User: My target is a RelE/ParE family toxin from Capnocytophaga, the toxin half of a type II toxin-antitoxin system, and my binder is a nanobody. Residues are counted straight along each chain as shown.
Target: MDTLKIVWLPQARIQFHEIITYWAEELESVSYVQKIREDVQRVLEILKFSPRIGRTVEDTNEEVRRVTILRNYSIFYKWVEDYHEIQIIAFWDNRNDPNKLDLSY
Starting nanobody: EVQLVESGGGLVQAGGSLGLSCSASGLVDSIILTGWYRQAPGKQREFVARISRSGRKKYADTVKGRFTISRDNAKNTVYLQMNSLKPEDTAVYYCSSLTSDAEEYWGQGTLVTVSS

The two are predicted to dock like this:
Amino acid sequence: MDTLKIVWLPQARIQFHEIITYWAEELESVSYVQKIREDVQRVLEILKFSPRIGRTVEDTNEEVRRVTILRNYSIFYKWVEDYHEIQIIAFWDNRNDPNKLDLSY
Amino acid sequence: EVQLVESGGGLVQAGGSLGLSCSASGLVDSIILTGWYRQAPGKQREFVARISRSGRKKYADTVKGRFTISRDNAKNTVYLQMNSLKPEDTAVYYCSSLTSDAEEYWGQGTLVTVSS
Repeated sequence: MDTLKIVWLPQARIQFHEIITYWAEELESVSYVQKIREDVQRVLEILKFSPRIGRTVEDTNEEVRRVTILRNYSIFYKWVEDYHEIQIIAFWDNRNDPNKLDLSY
Repeated sequence: EVQLVESGGGLVQAGGSLGLSCSASGLVDSIILTGWYRQAPGKQREFVARISRSGRKKYADTVKGRFTISRDNAKNTVYLQMNSLKPEDTAVYYCSSLTSDAEEYWGQGTLVTVSS
């Protein structure tokens, strides 16, 4: 089957690592980290076949989409059809200051 | 990938002491948390102790004051010193590591038997 490739851009990779490291340090959080991993993987597998499932984000010229996981995190992504890929541009803790979110990739 | 190998298990009398080691190899720089878990026959695996990359330590209430976790970064090895051992500490002890990519790795386990 011809599926889209998932590409994590550097900002998103760093944000993901920071969130995972935070939960590993603050709690007995192996189980919660596992839940984050599982839900992220589930969403990414869906995006490989259904790139339009995320809601479009205002003021991004409809190029950026958002999926929320575990109520508290969002995956921001672009579907780049010419490259046959889904680019993950941010992995965001929804409790953070939204003015610090950079979607200009 | 990360590979974990436990060592140091054995038979010990109640009140005695035993030290366990967990040696890590592979992409060890990605490890953010290493812990010890144990599983007695017929029971679910339970948390024993953990140490984070920053050196924060946590212990299960049942082992607090008796067990000490530590790390030697030069050897990529995490230790569990077990003192004042009780028969209820008898279990297979597993080392587990979590990486910044949220991947979990496990060793094969080492048996600790505490005789009364």
How does the starting design sit on the toxin?

Expert: It sits across two helical stretches of the toxin and the short loop joining them, residues 27 to 29. In CDR1, Ile32 packs on target Ile20, Thr21 and Ala24, with Leu33 also on Ala24. In CDR2, Ser52, Ser54 and Arg56 gather around target Glu25, and Arg56 forms a salt bridge with Glu26. In CDR3, Leu98 rests on Val33, Ser100 on His17, and Ala102 on Phe16, Ile20 and Arg37. Asp101 pairs with Arg13 and His17, Glu103 with Arg37, and Glu104 with Gln34. None of this comes from the bench: the structures are modelled, and every effect on binding is a model's prediction.

User: Take p.Arg53Ser + p.Ala102Gly, one replacement in CDR2 and one in CDR3. Is this candidate predicted to bind the toxin more tightly than the starting design does?

Expert: No, less tightly, by prediction, so the starting design remains the incumbent. Arg53 only grazes target Thr21 and Glu25, and Ser53 reaches nothing steadily. Ala102 loses its packing on Phe16, Ile20 and Arg37 and its backbone hydrogen bond to Arg37; Gly102 makes only light contacts. Glycine has no side chain to fill that space, which probably hurts, but the pair can't be separated here.

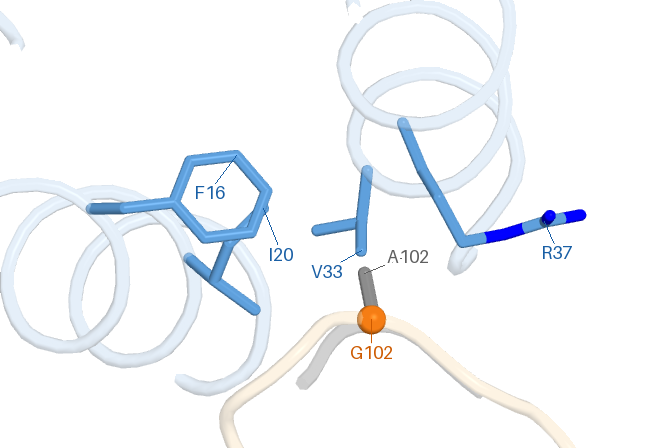
p.Ala102Gly near target Phe16, Ile20, Val33 and Arg37, with the old side chain in gray, the new one in orange and the target's residues in blue. In every panel, a dashed line is a polar contact in that particular model; some don't hold up in repeat predictions, and the text doesn't count them.

User: I was wondering whether you might tell me if p.Ser100Asn, in CDR3, is expected to make this a weaker binder of the toxin.

Expert: Not weaker; stronger, in fact, according to the model. Asn100 is carried forward into the new incumbent. Both Ser100 and Asn100 pack on target His17. Asparagine is larger yet still polar, so it may cover the histidine better. Elsewhere, Ser52 picks up a hydrogen bond to Glu25, while Leu33 loses its packing on Ala24.

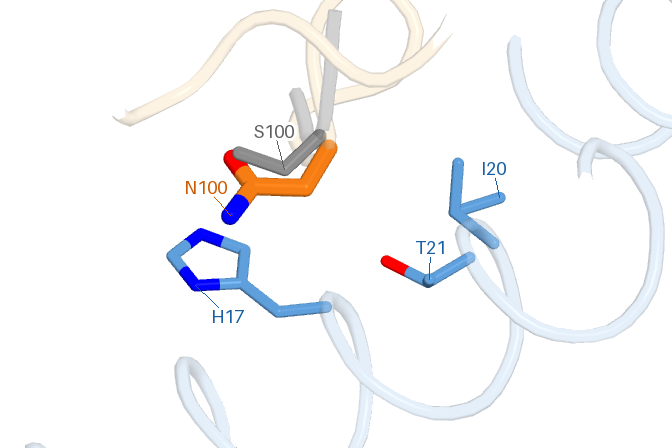
p.Ser100Asn beside target His17, Ile20 and Thr21.

User: Now p.Ala102Gly by itself, on the Asn100 background. Will it let the binder engage the toxin more strongly, as far as the model can tell?

Expert: No, less strongly, by prediction; the incumbent keeps Ala102. Gly102 holds the backbone hydrogen bond to target Arg37 and adds one to Gln34, but the packing on Phe16, Ile20 and Arg37 is gone. The backbone hydrogen bonds from Arg53 and Ser54 to Glu25 also disappear. With glycine now tested alone, the lost methyl group looks like a real cost, though that doesn't clear Ser53 in the earlier pair.

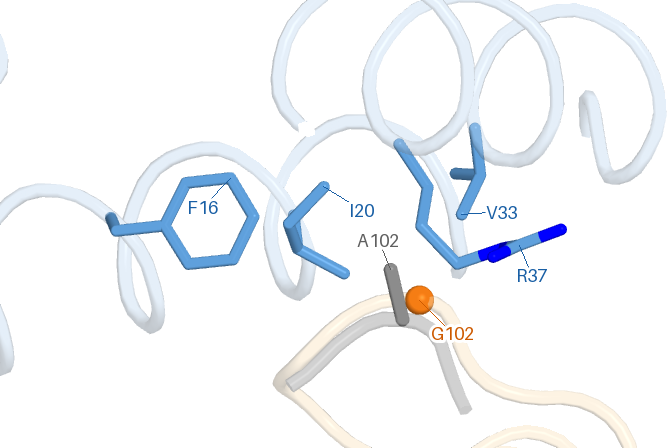
p.Ala102Gly, with target Phe16, Ile20, Val33 and Arg37.

User: Next, two CDR2 arginines go at once: p.Arg50Trp + p.Arg56Ile. Is the candidate predicted to bind more tightly than the incumbent does?

Expert: No, less tightly, the model suggests, and neither replacement is kept. In the incumbent, the Arg50 side chain hydrogen-bonds to the backbone of target Glu28 and packs on Val30, while Arg56 forms a salt bridge with Glu28. Trp50 and Ile56 both pack on Glu25 instead. Taking two positive charges away from an acidic patch is a likely reason, but the two effects can't be told apart.

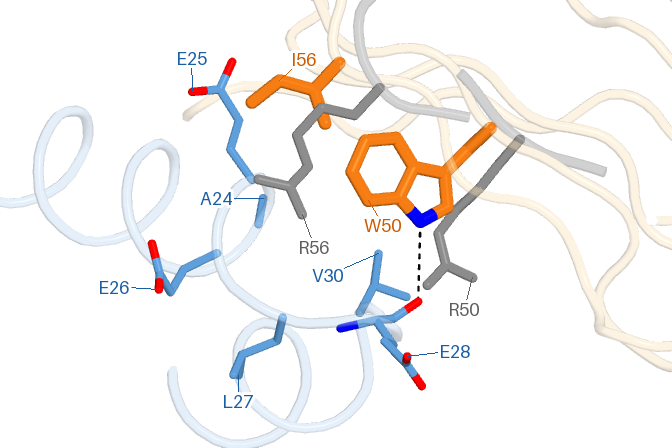
p.Arg50Trp + p.Arg56Ile around target Ala24, Glu25, Glu26, Leu27, Glu28 and Val30.

User: I was wondering whether p.Leu98Gly, at the CDR3 position that meets Val33, is predicted to make a weaker binder.

Expert: Yes, a weaker binder, and by a large margin in the prediction. The incumbent keeps Leu98, which packs on target Val33. With Gly98 the model no longer settles on a placement it can trust, so there are no new contacts to read. The likely reason is the loss of a greasy side chain from a greasy contact.

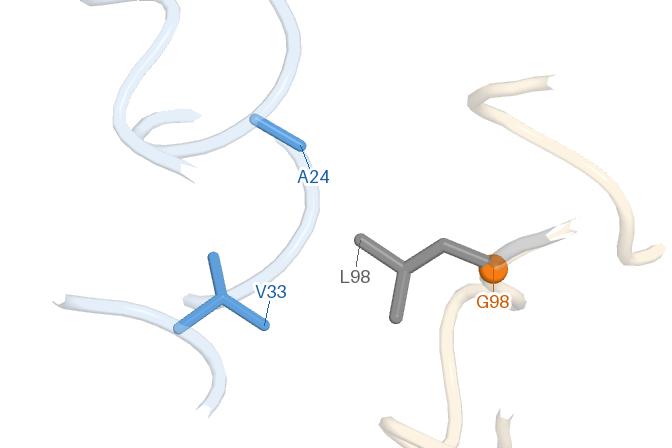
p.Leu98Gly near target Ala24 and Val33, with the variant laid onto the earlier design's pose.

User: What about a subtle one in CDR1, p.Ile32Leu? Should it let the binder engage the toxin more strongly?

Expert: No, about as strongly, by prediction, and Ile32 stays. Leu32 packs on the same three target residues, Ile20, Thr21 and Ala24, as expected of a side chain so similar in size and greasiness. Around Glu25 the contacts reshuffle: Arg53 gains a salt bridge, while hydrogen bonds from Ser52 and from the backbones of Arg53 and Ser54 are lost.

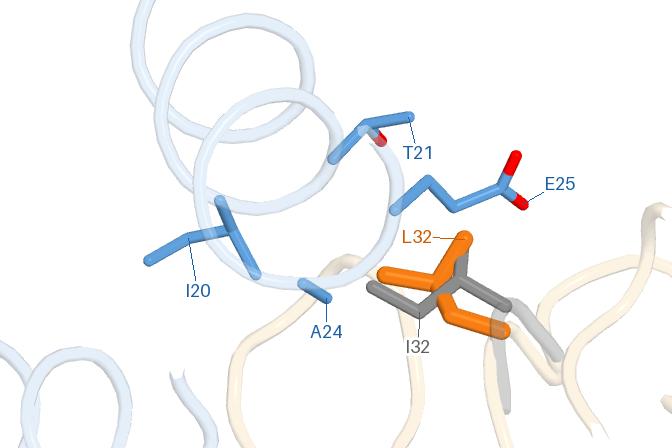
p.Ile32Leu facing target Ile20, Thr21, Ala24 and Glu25.

User: Then p.Arg53Ile + p.Lys57Leu, both in CDR2. Is that candidate predicted to bind more tightly than the incumbent does?

Expert: Yes, more tightly, by prediction, and both replacements are carried forward. The direct contacts don't explain it. Arg53 gives up a backbone hydrogen bond to target Glu25, and Ile53 merely grazes Thr21 and Glu25. Position 57 has no steady contact before or after. Nearby, Arg50 gains a hydrogen bond to the backbone of Leu27 and packs on Glu28, and Arg56 gains a salt bridge with Glu26. Which replacement matters remains open.

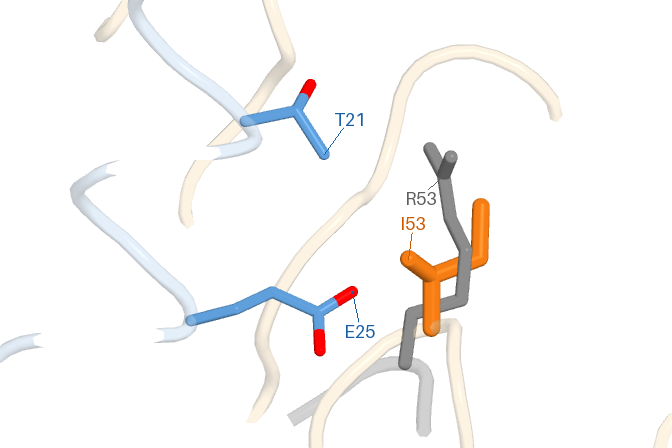
p.Arg53Ile beside target Thr21 and Glu25.

User: Back to position 100. I was wondering whether p.Asn100Leu is expected to make the new incumbent a weaker binder.

Expert: Yes, a weaker binder, the model predicts, so Asn100 stays. Leu100 still packs on target His17, just as asparagine and the original serine do, so the listed contact doesn't separate them. What leucine lacks is polarity, which may be what this spot beside a histidine rewards.

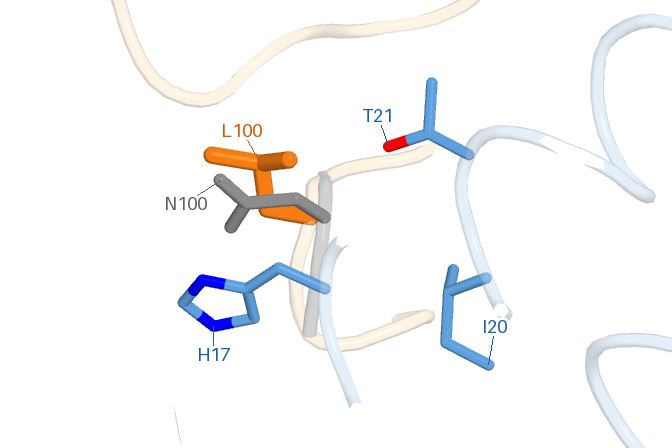
p.Asn100Leu near target His17, Ile20 and Thr21.

User: Consider p.Ile32Phe in CDR1 + p.Ser54Pro in CDR2. Will they let the binder engage the toxin more strongly in the model?

Expert: No, less strongly, by prediction; neither is adopted. Phe32 packs on target Thr21, Ala24 and Glu25 but leaves Ile20. Pro54 just brushes Glu25, where Ser54 had a hydrogen bond that proline's side chain cannot make. Arg56 also loses its links to Glu25 and Glu26. The pair shares the blame, since neither was tried alone.

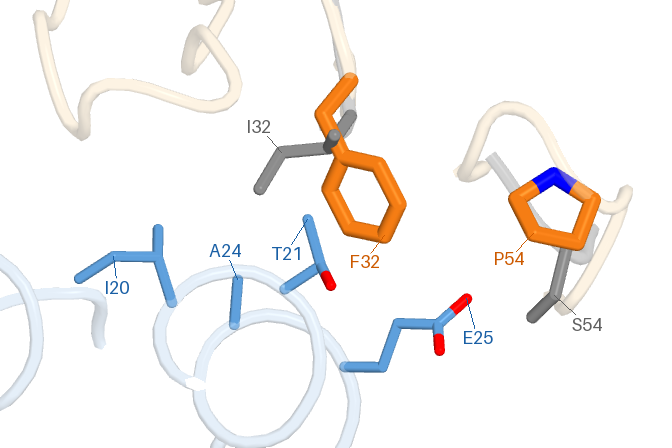
p.Ile32Phe + p.Ser54Pro, with target Ile20, Thr21, Ala24 and Glu25.

User: How about p.Arg50Val in CDR2 + p.Glu103Tyr in CDR3? Is this candidate predicted to bind more tightly than the incumbent does?

Expert: No, just as tightly, as far as the prediction can tell, and the incumbent is unchanged. Val50 gives up arginine's hydrogen bonds to the backbone of target Leu27 and Glu28, but packs on Leu27. Tyr103 swaps a salt bridge with Arg37 for a hydrogen bond and keeps the packing. Gains and losses may cancel, though the pair doesn't show how each replacement fares alone.

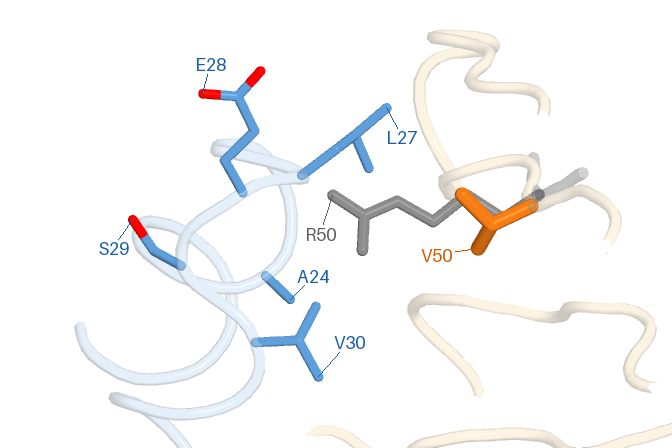
p.Arg50Val near target Ala24, Leu27, Glu28, Ser29 and Val30.

User: I was wondering whether p.Asp101Leu, in the middle of CDR3, is predicted to give a weaker binder.

Expert: Yes, a weaker binder, by prediction, so Asp101 stays. The aspartate hydrogen-bonds to target His17. Leu101 packs on Phe16 and gains a backbone hydrogen bond to Arg37, but its side chain can't replace the polar link to His17. That loss probably outweighs the gains.

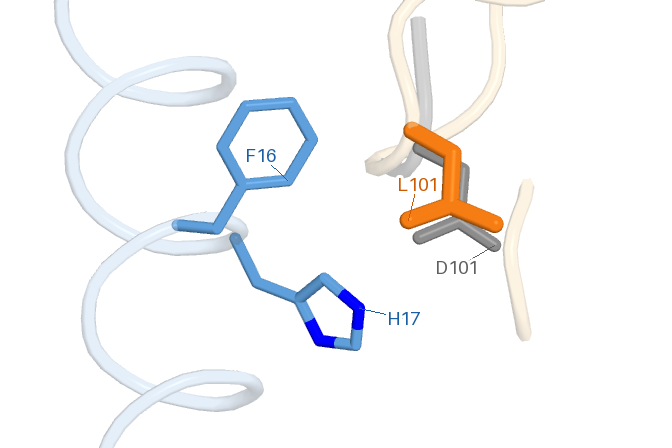
p.Asp101Leu beside target Phe16 and His17.

User: Now p.Arg50Leu alone. Will it let the binder engage the toxin more strongly, according to the model?

Expert: No, less strongly, by prediction, and Arg50 is retained. Leu50 finds no steady partner, so the hydrogen bonds to the backbone of target Leu27 and Glu28 go, along with the packing on Glu28. Arg56 loses its links to Glu25 and Glu26 too. An uncharged side chain that cannot hydrogen-bond seems a poor stand-in here. Val50 came out level earlier, but it did find Leu27, and it arrived with Tyr103.

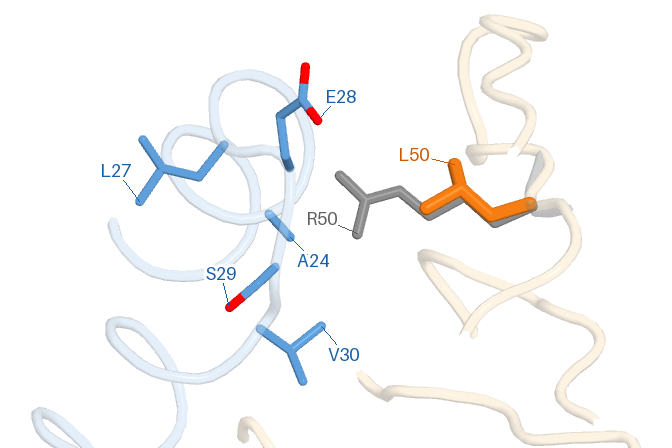
p.Arg50Leu around target Ala24, Leu27, Glu28, Ser29 and Val30.

User: Next is p.Leu33Ser in CDR1 + p.Arg56Lys in CDR2. Is the candidate predicted to bind more tightly than the incumbent does?

Expert: No, less tightly, the model indicates; both original residues stay. Leu33 only skims target Ala24 and Val30, and Ser33 loses even that. Lys56 keeps the hydrogen bond to the backbone of Glu25 but not the salt bridge with Glu26, even though it is still positively charged. That lost salt bridge is a plausible cost, but Ser33 may contribute.

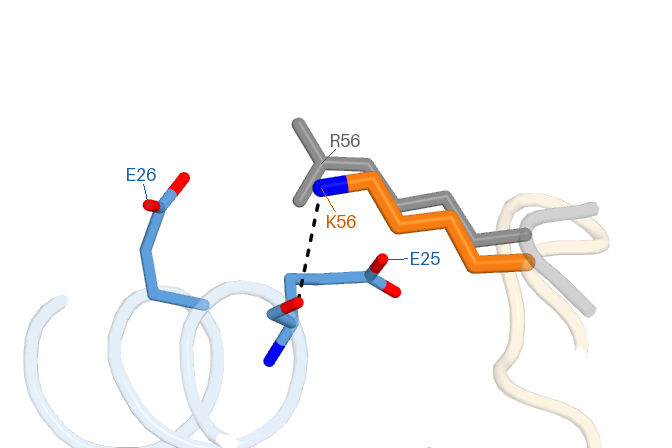
p.Arg56Lys with target Glu25 and Glu26.

User: I was wondering whether p.Arg56Lys + p.Leu98Gln, spanning CDR2 and CDR3, is expected to be a weaker binder.

Expert: Yes, a weaker binder, and far weaker in the prediction. The incumbent stands. Its Leu98 packs on target Val30, and its Arg56 holds Glu25 and Glu26. In this candidate the model finds no dependable placement, so the new contacts can't be read. Suspicion falls on Gln98, a polar side chain in a greasy spot: Lys56 kept a readable pose in the previous pair, and Gly98 also lost it. Still, Gln98 was never tested alone.

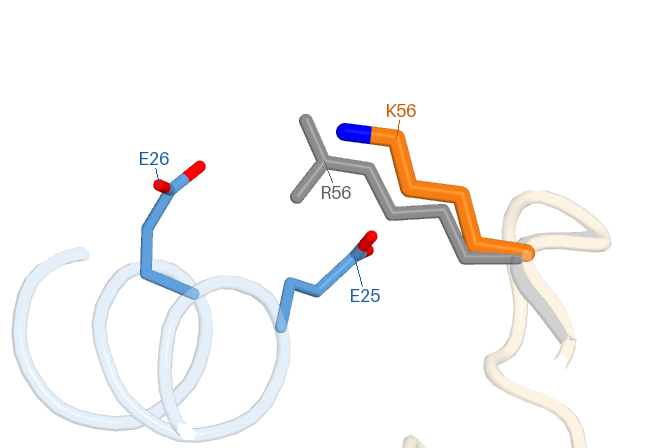
p.Arg56Lys near target Glu25 and Glu26, with the variant laid onto the earlier design's pose.

User: Position 101 again, this time p.Asp101Trp. Should it let the binder engage the toxin more strongly?

Expert: Yes, more strongly, by prediction, and Trp101 joins the incumbent. Aspartate offers one hydrogen bond to target His17. Trp101 also hydrogen-bonds to His17, packs on Trp8, Arg13, Phe16 and His17, and adds a backbone hydrogen bond to Arg37. Its broad aromatic side chain probably suits this cluster, and unlike Leu101 it keeps the link to His17.

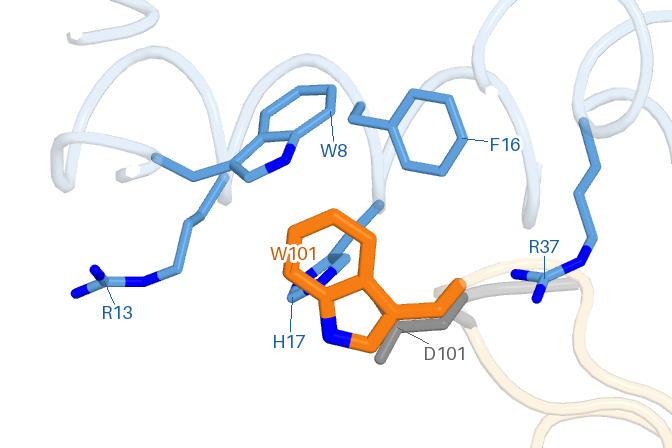
p.Asp101Trp among target Trp8, Arg13, Phe16, His17 and Arg37.

User: Does p.Asp29Phe, in CDR1, give a candidate predicted to bind more tightly than the incumbent does?

Expert: No, just as tightly, by prediction, and Asp29 stays. Neither aspartate nor phenylalanine has a steady contact with the toxin. A side chain that doesn't reach the target has little chance to change the interface directly, which fits the level result.

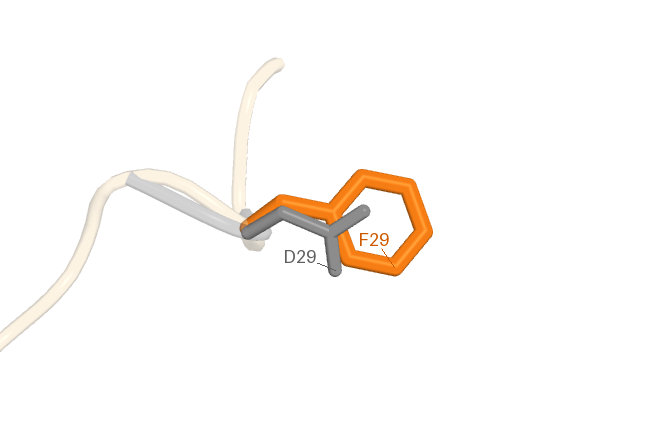
p.Asp29Phe, with no target residue close enough to be drawn.

User: And p.Ser52Thr + p.Ser54Glu, both in CDR2 facing Glu25? I was wondering whether the model expects a weaker binder.

Expert: Not weaker, just equivalent, by prediction, so both serines stay. Thr52 keeps the hydrogen bond to target Glu25 and adds packing. Glu54 keeps its backbone hydrogen bond and packs on Glu25, but loses the side-chain hydrogen bond and brings like charges together. Arg50 also lets go of Glu28. Thr52's extra packing may offset some of this, but the pair doesn't isolate it.

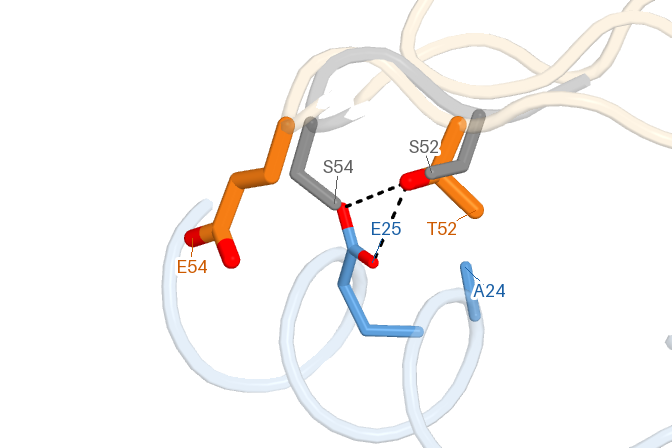
p.Ser52Thr + p.Ser54Glu near target Ala24 and Glu25.

User: Which design stands at the end, and what does it teach about this toxin?

Expert: The last incumbent is the best overall: the starting design with p.Arg53Ile + p.Lys57Leu + p.Ser100Asn + p.Asp101Trp. It is predicted to bind far better than the start, and its modelled interface is confident.
Final nanobody: EVQLVESGGGLVQAGGSLGLSCSASGLVDSIILTGWYRQAPGKQREFVARISISGRLKYADTVKGRFTISRDNAKNTVYLQMNSLKPEDTAVYYCSSLTNWAEEYWGQGTLVTVSS

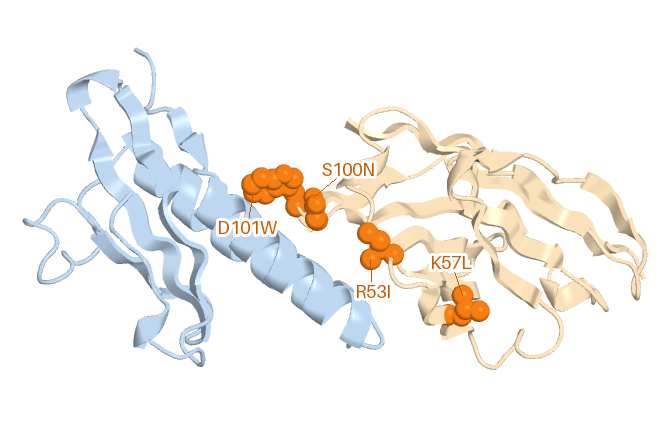
The whole final complex, with the target in pale blue, the binder in pale orange and the side chains that differ from the start as orange spheres.

User: So what does this target want from a binder?

Expert: The predictions favor a greasy and aromatic CDR3 beside a positively charged CDR2. At 98, keep leucine against target Val30 and Val33; glycine fails badly, and glutamine is suspect. At 101, a large aromatic that also hydrogen-bonds to His17 is favored, with tryptophan ahead of aspartate and aspartate ahead of leucine. At 100, next to His17, asparagine beats both serine and leucine. At 102, keep at least alanine's small side chain, since glycine loses packing.

In CDR2, the acidic run Glu25, Glu26 and Glu28 favors arginine at 50 and 56. Leucine at 50 is worse alone; the evidence at 56 comes only from pairs. Small polar residues at 52 and 54 serve Glu25 well, and a negative charge at 54 brings no visible gain. Isoleucine at 53 with leucine at 57 helps as a pair, for reasons the contacts don't reveal.

In CDR1, position 32 wants a medium-sized greasy side chain, and isoleucine and leucine are interchangeable there. Position 29 offers little leverage. Above all, avoid emptying the greasy contacts or stripping positive charge from the acidic edge.